# Substitutions in a minibinder against a cytokinin phosphoribohydrolase

The target was cytokinin riboside 5'-monophosphate phosphoribohydrolase from Betaproteobacteria.

Target sequence: MNKNIAVFCGSRFGNVPEWKDWAYDLGQGIAQRGWGLVFGGGSRGLMGQVSDGVFQNQGRVTGVIPENLLSEKPNKELLSELHFVKTMGERKQLMGQLSDAFVIIPGGVGTFDELFDVWATAQIGSHQKSIILANWSGYYDPLIQFLQHSLDNGFIMDSHFEKIQIVTNVEDIFSKLQTS

Starting binder, 94 residues: SDERQARAALWKILAAAAGGELDPDDPDDVRELREELEDDYRRLDPGERALLREWYRDFVREYIRKLGEQSPRARRQAEVYERALEELFARSAQ

Predicted complex (target, then binder):
Amino acid sequence: MNKNIAVFCGSRFGNVPEWKDWAYDLGQGIAQRGWGLVFGGGSRGLMGQVSDGVFQNQGRVTGVIPENLLSEKPNKELLSELHFVKTMGERKQLMGQLSDAFVIIPGGVGTFDELFDVWATAQIGSHQKSIILANWSGYYDPLIQFLQHSLDNGFIMDSHFEKIQIVTNVEDIFSKLQTS
Amino acid sequence: SDERQARAALWKILAAAAGGELDPDDPDDVRELREELEDDYRRLDPGERALLREWYRDFVREYIRKLGEQSPRARRQAEVYERALEELFARSAQ
């Protein structure tokens, strides 16, 4: 079964030592299931660990990278798994098209941007794909609390809030992805 | 299969450079970048290392330099990447 999973996360490791290994385990698990990773740039920090887990376990990686600045196109086969786009909007759109599900692990503003983009597009009915928020070590507790506050104040509907599936460990990410 | 790890290293270099996340003014961040590049390179066999060096000369260096034209900060980032990769390849080109 071929699934393509987008992972959104930080380009740093964060301050919880276990996150590095958990990110690698996520990539390894994607590869071991015969699934592919879709990533949108950055290979440092947690994103690098996810990609290493896929690469070192013979998995498929598809990249969407901004700015094709090359004056000469390299060999077609060499970069056949890379897509170059001109704008961040095109990047988000193509990543969504290439992906069957979205997994968010710890990260910063770019990670939050991607989370809200895929969630907002699901909210207006543009897709029905799984959105999994991996709340490792409680990192997302403040965000979840604020989202609940928004729900309680009537700005988010129950049916939209339910589109985000919150988990706390790597194994539960895969449980959600497999039972989708 | 012999190219697979070289392609992974290539893709990580392109993605890291395009991501713009390096802080070129932080010596610790620069050192971490150099260590990450060296670790990726050391996992490659000699043929894969030769391919990665060839791809650097053929188009990766141009891509990094073009990224650096986008702003003064991007230029400093590109200079760090270029220097790191060229020193790595020169040191390891035995």

The site included a largely hydrophobic strand surface on the target (F39, V61, I65, L82), flanked by helix residues D52, F55 and L78. Polar loops carried target S11, R12, S43 and R44, and another loop held L70.

All structures and binding effects described here were computed, not measured. Each mutant was made from the best design so far, called the reference, and compared with it.

## The polar loops and nearby contacts

The first mutant combined G19->D and D40->V. Binder G19 had only grazed target G42, while D40 lay near the like-charged target D52. The predicted effect was negative, and no reliable pose emerged. Relieving the repulsion may not have made up for placing a carboxylate where there had been no side chain.

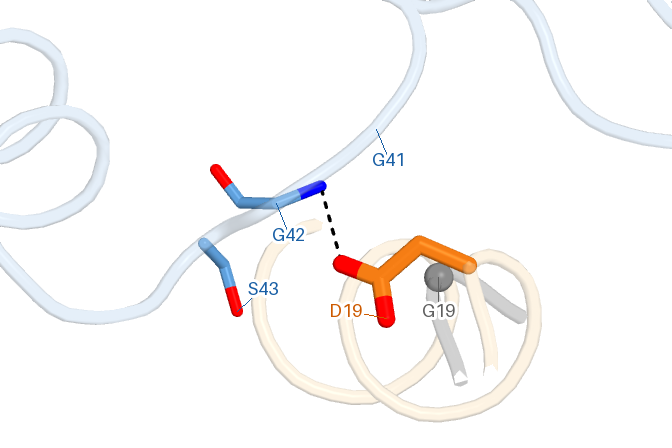
G19->D near target G41, G42 and S43, with the old side chain in gray, the new one in orange and target residues in blue. The close-ups each come from a single predicted structure, whose polar contacts are dashed; the text counts only contacts that most of the models share.

E36->K and Y63->F came next. Binder E36 had formed a salt bridge with target R44, and Y63 had hydrogen-bonded to the backbone of target P66 and E67 while resting on L69 and L70. This mutant was predicted to bind much more weakly, and its placement was uncertain. A positive charge facing the arginine and the loss of the tyrosine hydroxyl were both plausible causes.

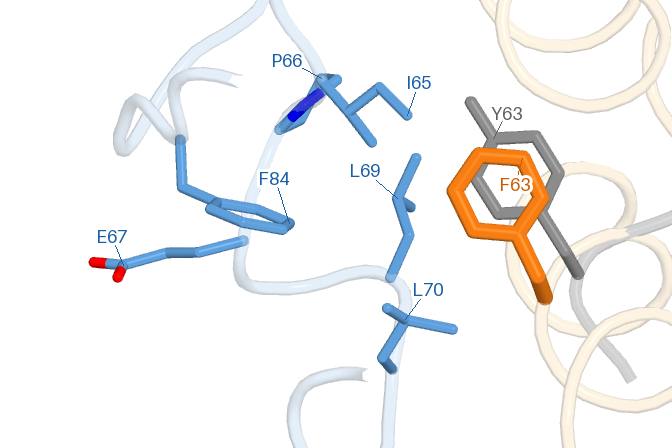
Y63->F with target I65, P66, E67, L69, L70 and F84.

Another mutant carried L10->H, L22->F and D29->N. Binder L10 had packed against target L78, L22 had brushed target R44, and D29 had held R44 through a salt bridge and a backbone hydrogen bond. It came out far behind in the prediction, without a dependable pose. Asparagine lacks the charge for that bridge, and histidine may have been too polar a partner for L78.

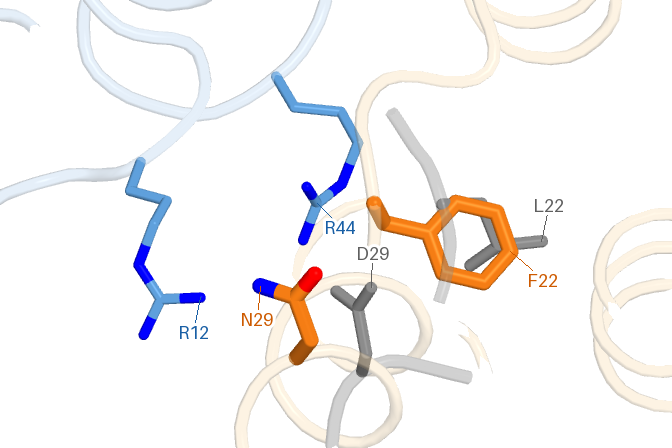
D29->N and L22->F with target R12 and R44.

## Helix 1 over the strand surface

W11->M was paired with A15->Q. Binder W11 had lain against target F55, E81 and L82, while A15 touched target F39 and shared a backbone hydrogen bond with G42. The pair was predicted to diminish binding. M11 traded F55 for V61, and Q15 packed against target F39 and I65 and hydrogen-bonded to the backbone of F39 and V64. Those bonds may not have repaid the cost of burying an amide on a hydrophobic surface.

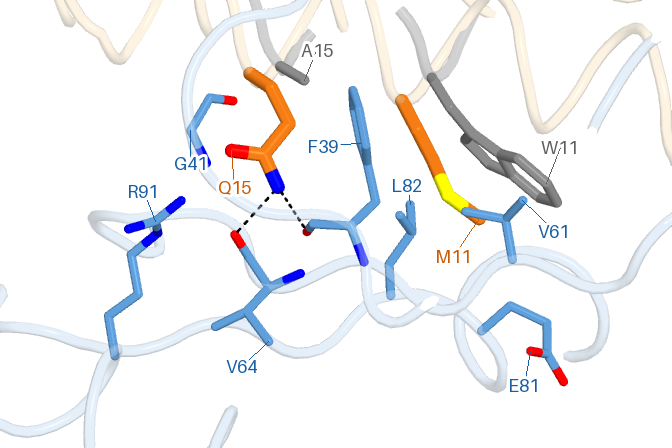
W11->M and A15->Q with target F39, G41, V61, V64, E81, L82 and R91.

K12->R and Y63->I were tested together. Binder K12 had contacted target S43, including a backbone hydrogen bond, and paired with target D52; Y63 had bound the loop spanning target P66 to L70. The predicted effect was strongly negative, with no trustworthy pose. Arginine kept the charge but changed its shape, while isoleucine gave up both ring and hydroxyl, so either could have contributed.

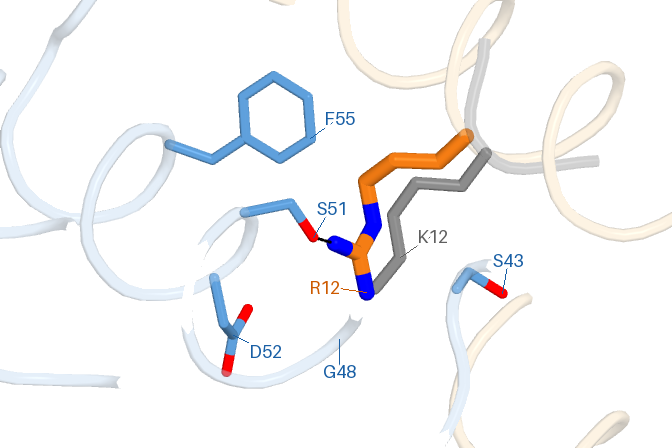
K12->R with target S43, G48, S51, D52 and F55.

W11->L and A15->M replaced the binder tryptophan lying on target F55, E81 and L82 and the alanine beside target F39 and G42. This mutant was predicted to bind more tightly and became the reference. L11 retained F55 and L82, while M15 spread across target F39, G40, G63, I65 and L82. Binder Q5 also gained a hydrogen bond to target Q56, though Y63 lost its bond to target E67. A smaller residue beside a longer nonpolar one probably fitted the strand surface better.

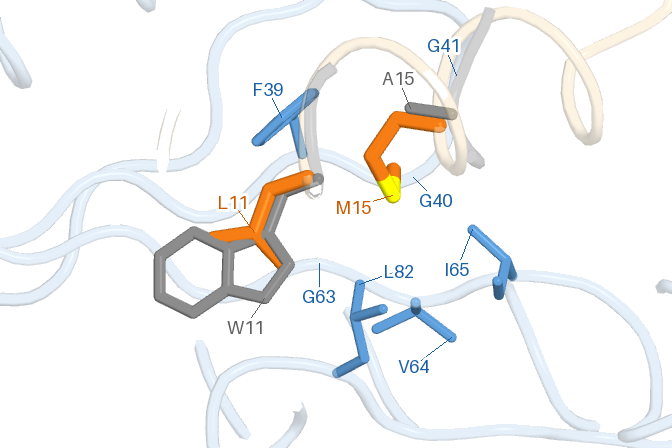
A15->M and W11->L with target F39, G40, G41, G63, V64, I65 and L82.

The next combination was L11->V, K12->R and L33->A. Binder L11 had touched target F55 and L82, K12 had engaged target S43, D52 and F55, and L33 had leaned on target R44. The mutant came out behind in the prediction. V11 exchanged F55 for F39, R12 hydrogen-bonded to target S51 but lost S43 and D52, and A33 made no lasting contact. The lost salt bridge and thinner packing were likely costs.

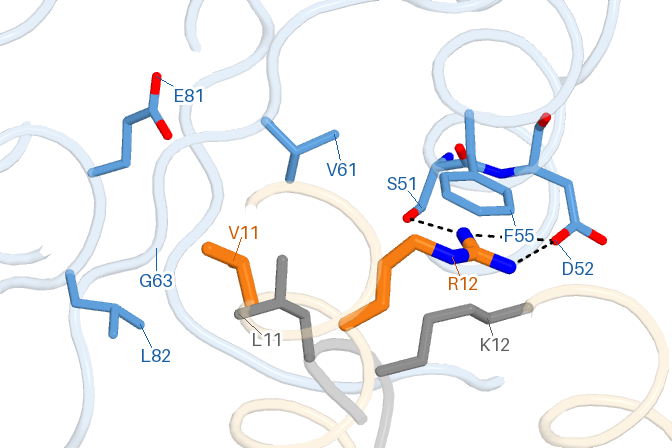
K12->R and L11->V with target S51, D52, F55, V61, G63, E81 and L82.

## Helix 2 and its neighbours

E32->Q was introduced with P46->A and D58->G. Binder E32 had rested on target F13, whereas P46 and D58, both in helix 3, had no consistent target contact. The set was predicted to boost binding greatly, and all three substitutions were carried forward. Q32 kept F13 and added a hydrogen bond to the backbone of target S11, perhaps because an amide can donate where a carboxylate cannot. A46 and G58 stayed off the target, but indirect effects on the binder's fold could not be excluded.

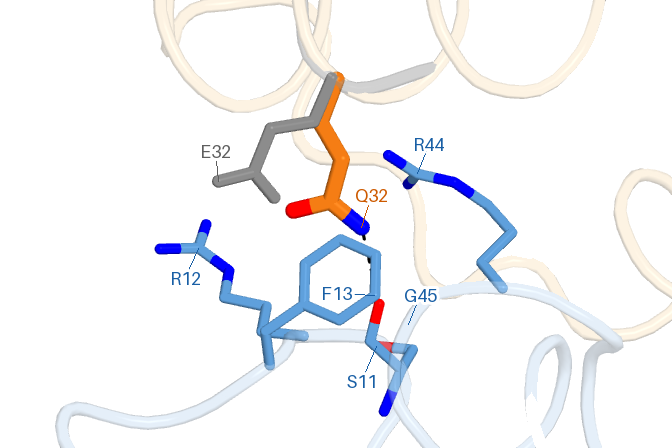
E32->Q with target S11, R12, F13, R44 and G45.

Q32->M and E36->R altered the binder glutamine at target S11 and F13, and the glutamate that paired with target R44 and hydrogen-bonded to the G45 backbone. Binding was predicted to be far weaker. M32 moved onto R44, and R36 turned toward target S43 and D52, while binder K12 lost its bond to S43. The new salt bridge to D52 apparently could not replace the original polar network.

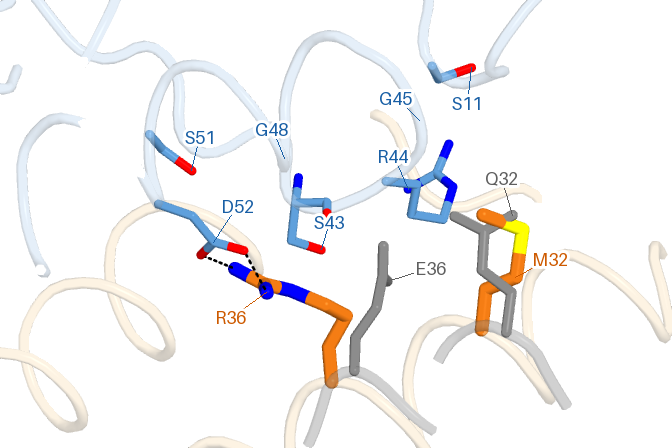
E36->R and Q32->M with target S11, S43, R44, G45, G48, S51 and D52.

K12->Y and L14->V changed the binder lysine at target S43, D52 and F55 and the leucine against target L82. The prediction put this mutant far behind and gave no credible pose. Tyrosine could not supply the salt bridge, and valine, shorter and less suited to a helix, may have weakened the packing.

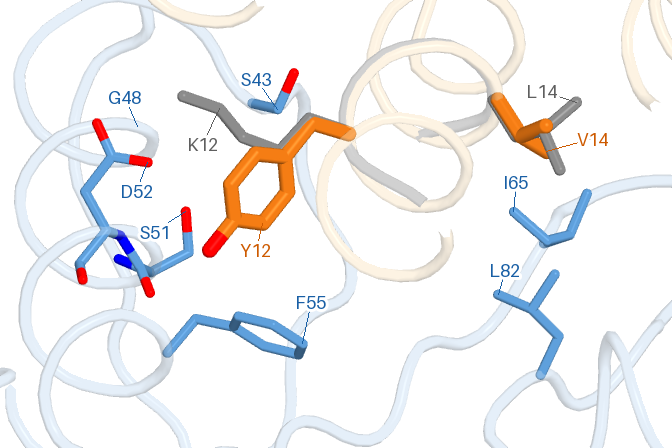
K12->Y and L14->V with target S43, G48, S51, D52, F55, I65 and L82.

## The leucine patch and the interface rim

Q32->N was combined with F59->A. Binder Q32 had reached target S11 and F13, and F59 had covered target L70, P74 and L78. A large negative effect was predicted. N32 only skimmed target R44, and A59 retained P74 alone; binder M15 also lost target L82. Both replacements seemed too short to reach the former partners.

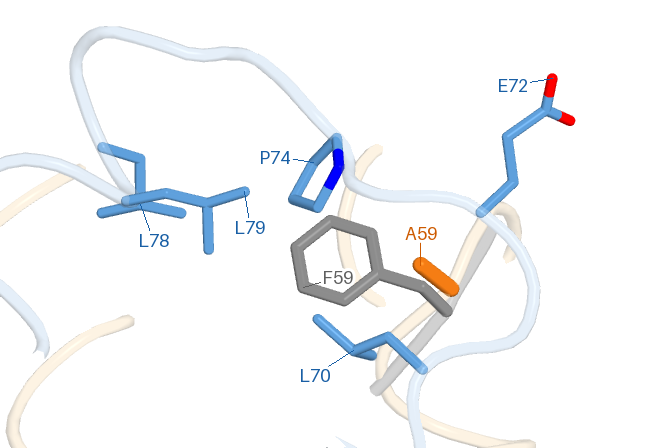
F59->A with target L70, E72, P74, L78 and L79.

R4->H accompanied F59->W. Binder R4 had hydrogen-bonded to the backbone of target F55 and G59 and lain along Q58, while F59 sat on target L70, P74 and L78. The mutant was predicted to bind more weakly. H4 lost the G59 bond, whereas W59 kept the old contacts and added target L79. Binder R7 lost a salt bridge to target E81, and M15 lost L82. These losses may have outweighed the broader aromatic contact.

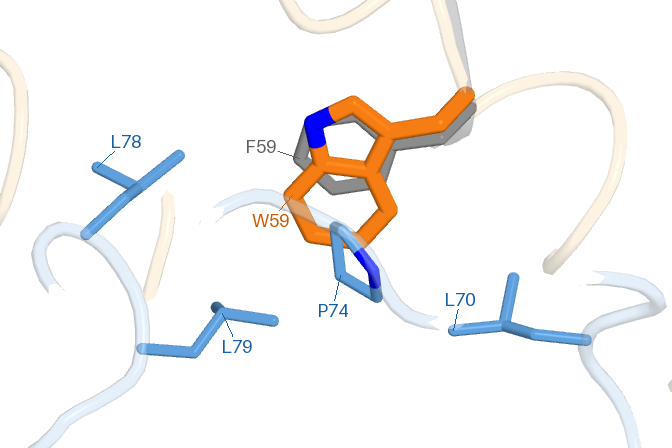
F59->W with target L70, P74, L78 and L79.

A18->L and Q32->R replaced a binder alanine against target I65 and the glutamine at target S11 and F13. The substitutions were predicted to diminish binding sharply. L18 reached further, adding target P66, M88 and R91, but R32 sat near target R12 and R44, and binder D26 lost its salt bridge to R12. Charge repulsion was a likely cause, which left the leucine's own effect unresolved.

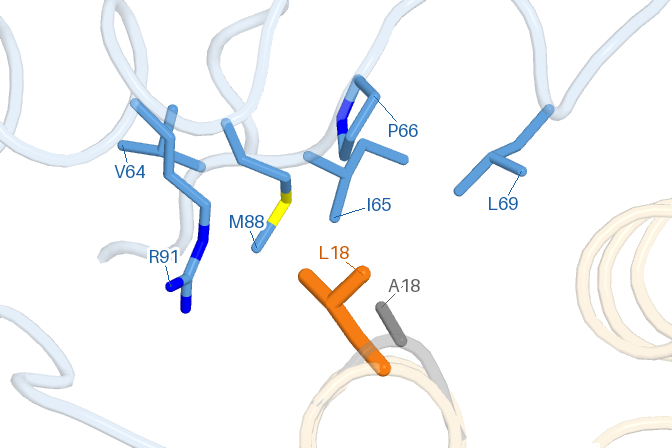
A18->L with target V64, I65, P66, L69, M88 and R91.

E21->N came with E36->P. Binder E21 had touched target S11, and E36 had engaged target R44 and G45. The predicted effect was large and negative. N21 made a backbone hydrogen bond with R44, but P36 scarcely reached target S43, and binder K12 and A16 lost contacts with the same loop. Proline removed the salt bridge and probably distorted helix 2.

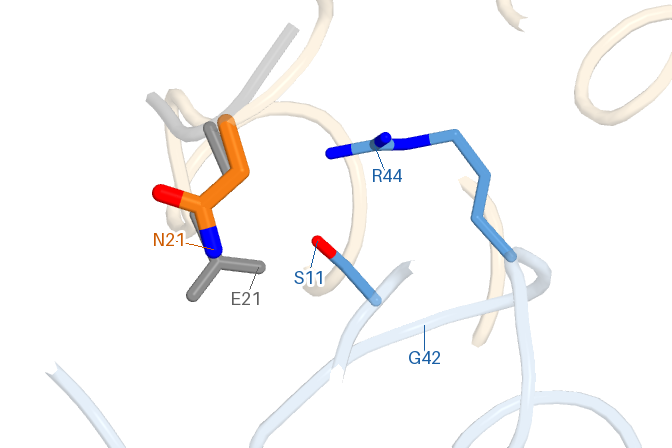
E21->N with target S11, G42 and R44.

## Helix 1 between the strands and loops

L11->I was tested with F59->W. Binder L11 had packed against target F55, E81 and L82, and F59 against target L70, P74 and L78. The mutant came out ahead in the prediction and became the reference. I11 gave up L82 but added target F39 and V61, while W59 shifted to target L79. Binder Y63 gained target N68 and a bond to the P66 backbone, and left L69. Since W59 had also appeared in a mutant that fell behind, the fit of I11 was a plausible explanation, though it was never tested alone.

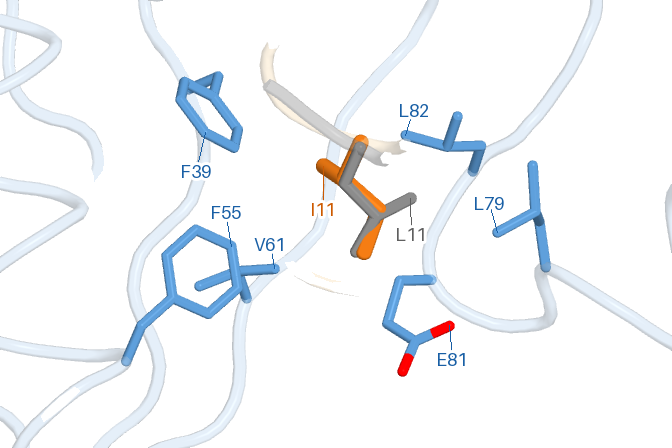
L11->I with target F39, F55, V61, L79, E81 and L82.

M15->P and A16->E changed adjacent binder residues. M15 had covered target F39, G42, G63 and I65, while A16 touched target R44 and made a backbone hydrogen bond with S43. Much weaker binding was predicted, with no convincing pose. Proline probably disrupted helix 1 as well as removing the methionine's packing, and glutamate may have crowded the loop.

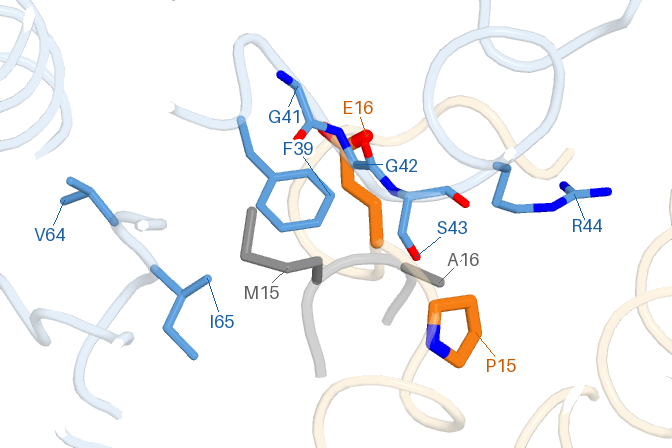
M15->P and A16->E laid onto the reference's pose, with target F39, G41, G42, S43, R44, V64 and I65.

A16->K and E21->A replaced the binder alanine at target S43 and R44 and the glutamate that touched target S11 and hydrogen-bonded to the G42 backbone. This mutant fell far behind in the prediction. K16 still contacted S43 and R44, but A21 only grazed S11 and R44, and binder Q5 and R7 lost their hydrogen bonds to target Q56 and L78. Adding a positive charge and removing a negative one near R44 was probably unfavorable.

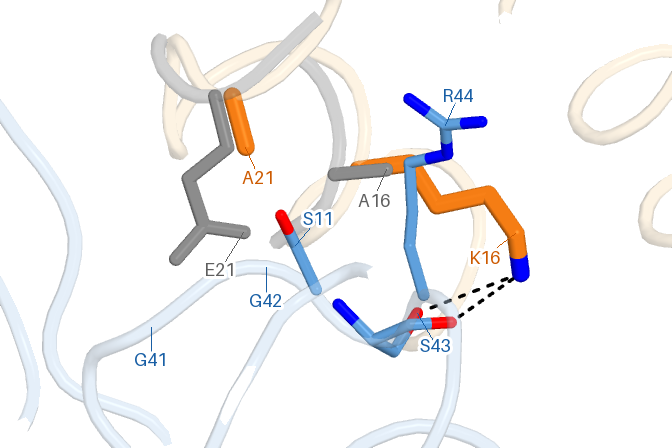
A16->K and E21->A with target S11, G41, G42, S43 and R44.

## The whole interface

The best design carried W11->I, A15->M, E32->Q, P46->A, D58->G and F59->W. It was predicted to bind far more tightly than the starting binder, and its interface was modelled with confidence.

Final binder: SDERQARAALIKILMAAAGGELDPDDPDDVRQLREELEDDYRRLDAGERALLREWYRGWVREYIRKLGEQSPRARRQAEVYERALEELFARSAQ

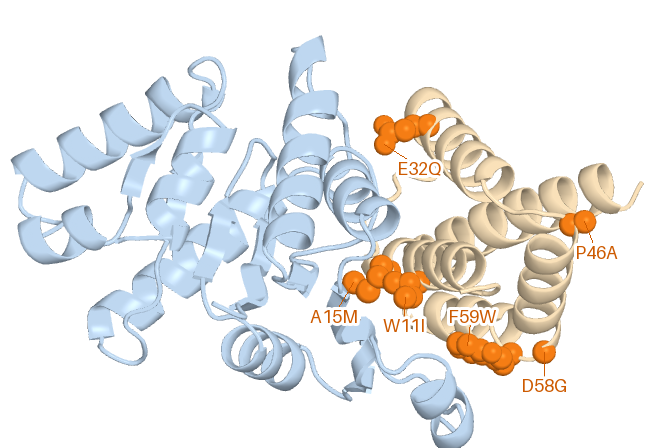
The final complex, with the target in pale blue, the binder in pale orange and side chains that differ from the start as orange spheres.

Every mutant had several substitutions, so preferences at single positions remained inferences. On the target's F39, F55, V61 and I65 surface, the predictions favored isoleucine or leucine at binder position 11 beside methionine at 15. They favored an aromatic residue at binder 59 near target L78 and L79, and tyrosine at binder 63, offering both packing and a hydrogen bond to the target P66 backbone.

Around target R12 and R44, the predictions favored keeping the acidic binder residues E21, D26, D29 and E36, with a small residue at 16. Glutamine at binder 32 had the length and polarity to reach target S11 and F13, and lysine at binder 12 paired with target D52. The designs predicted to bind best avoided extra positive charge near the target's arginines, proline within the contacting helices, and shortened side chains at binder 32 and 59.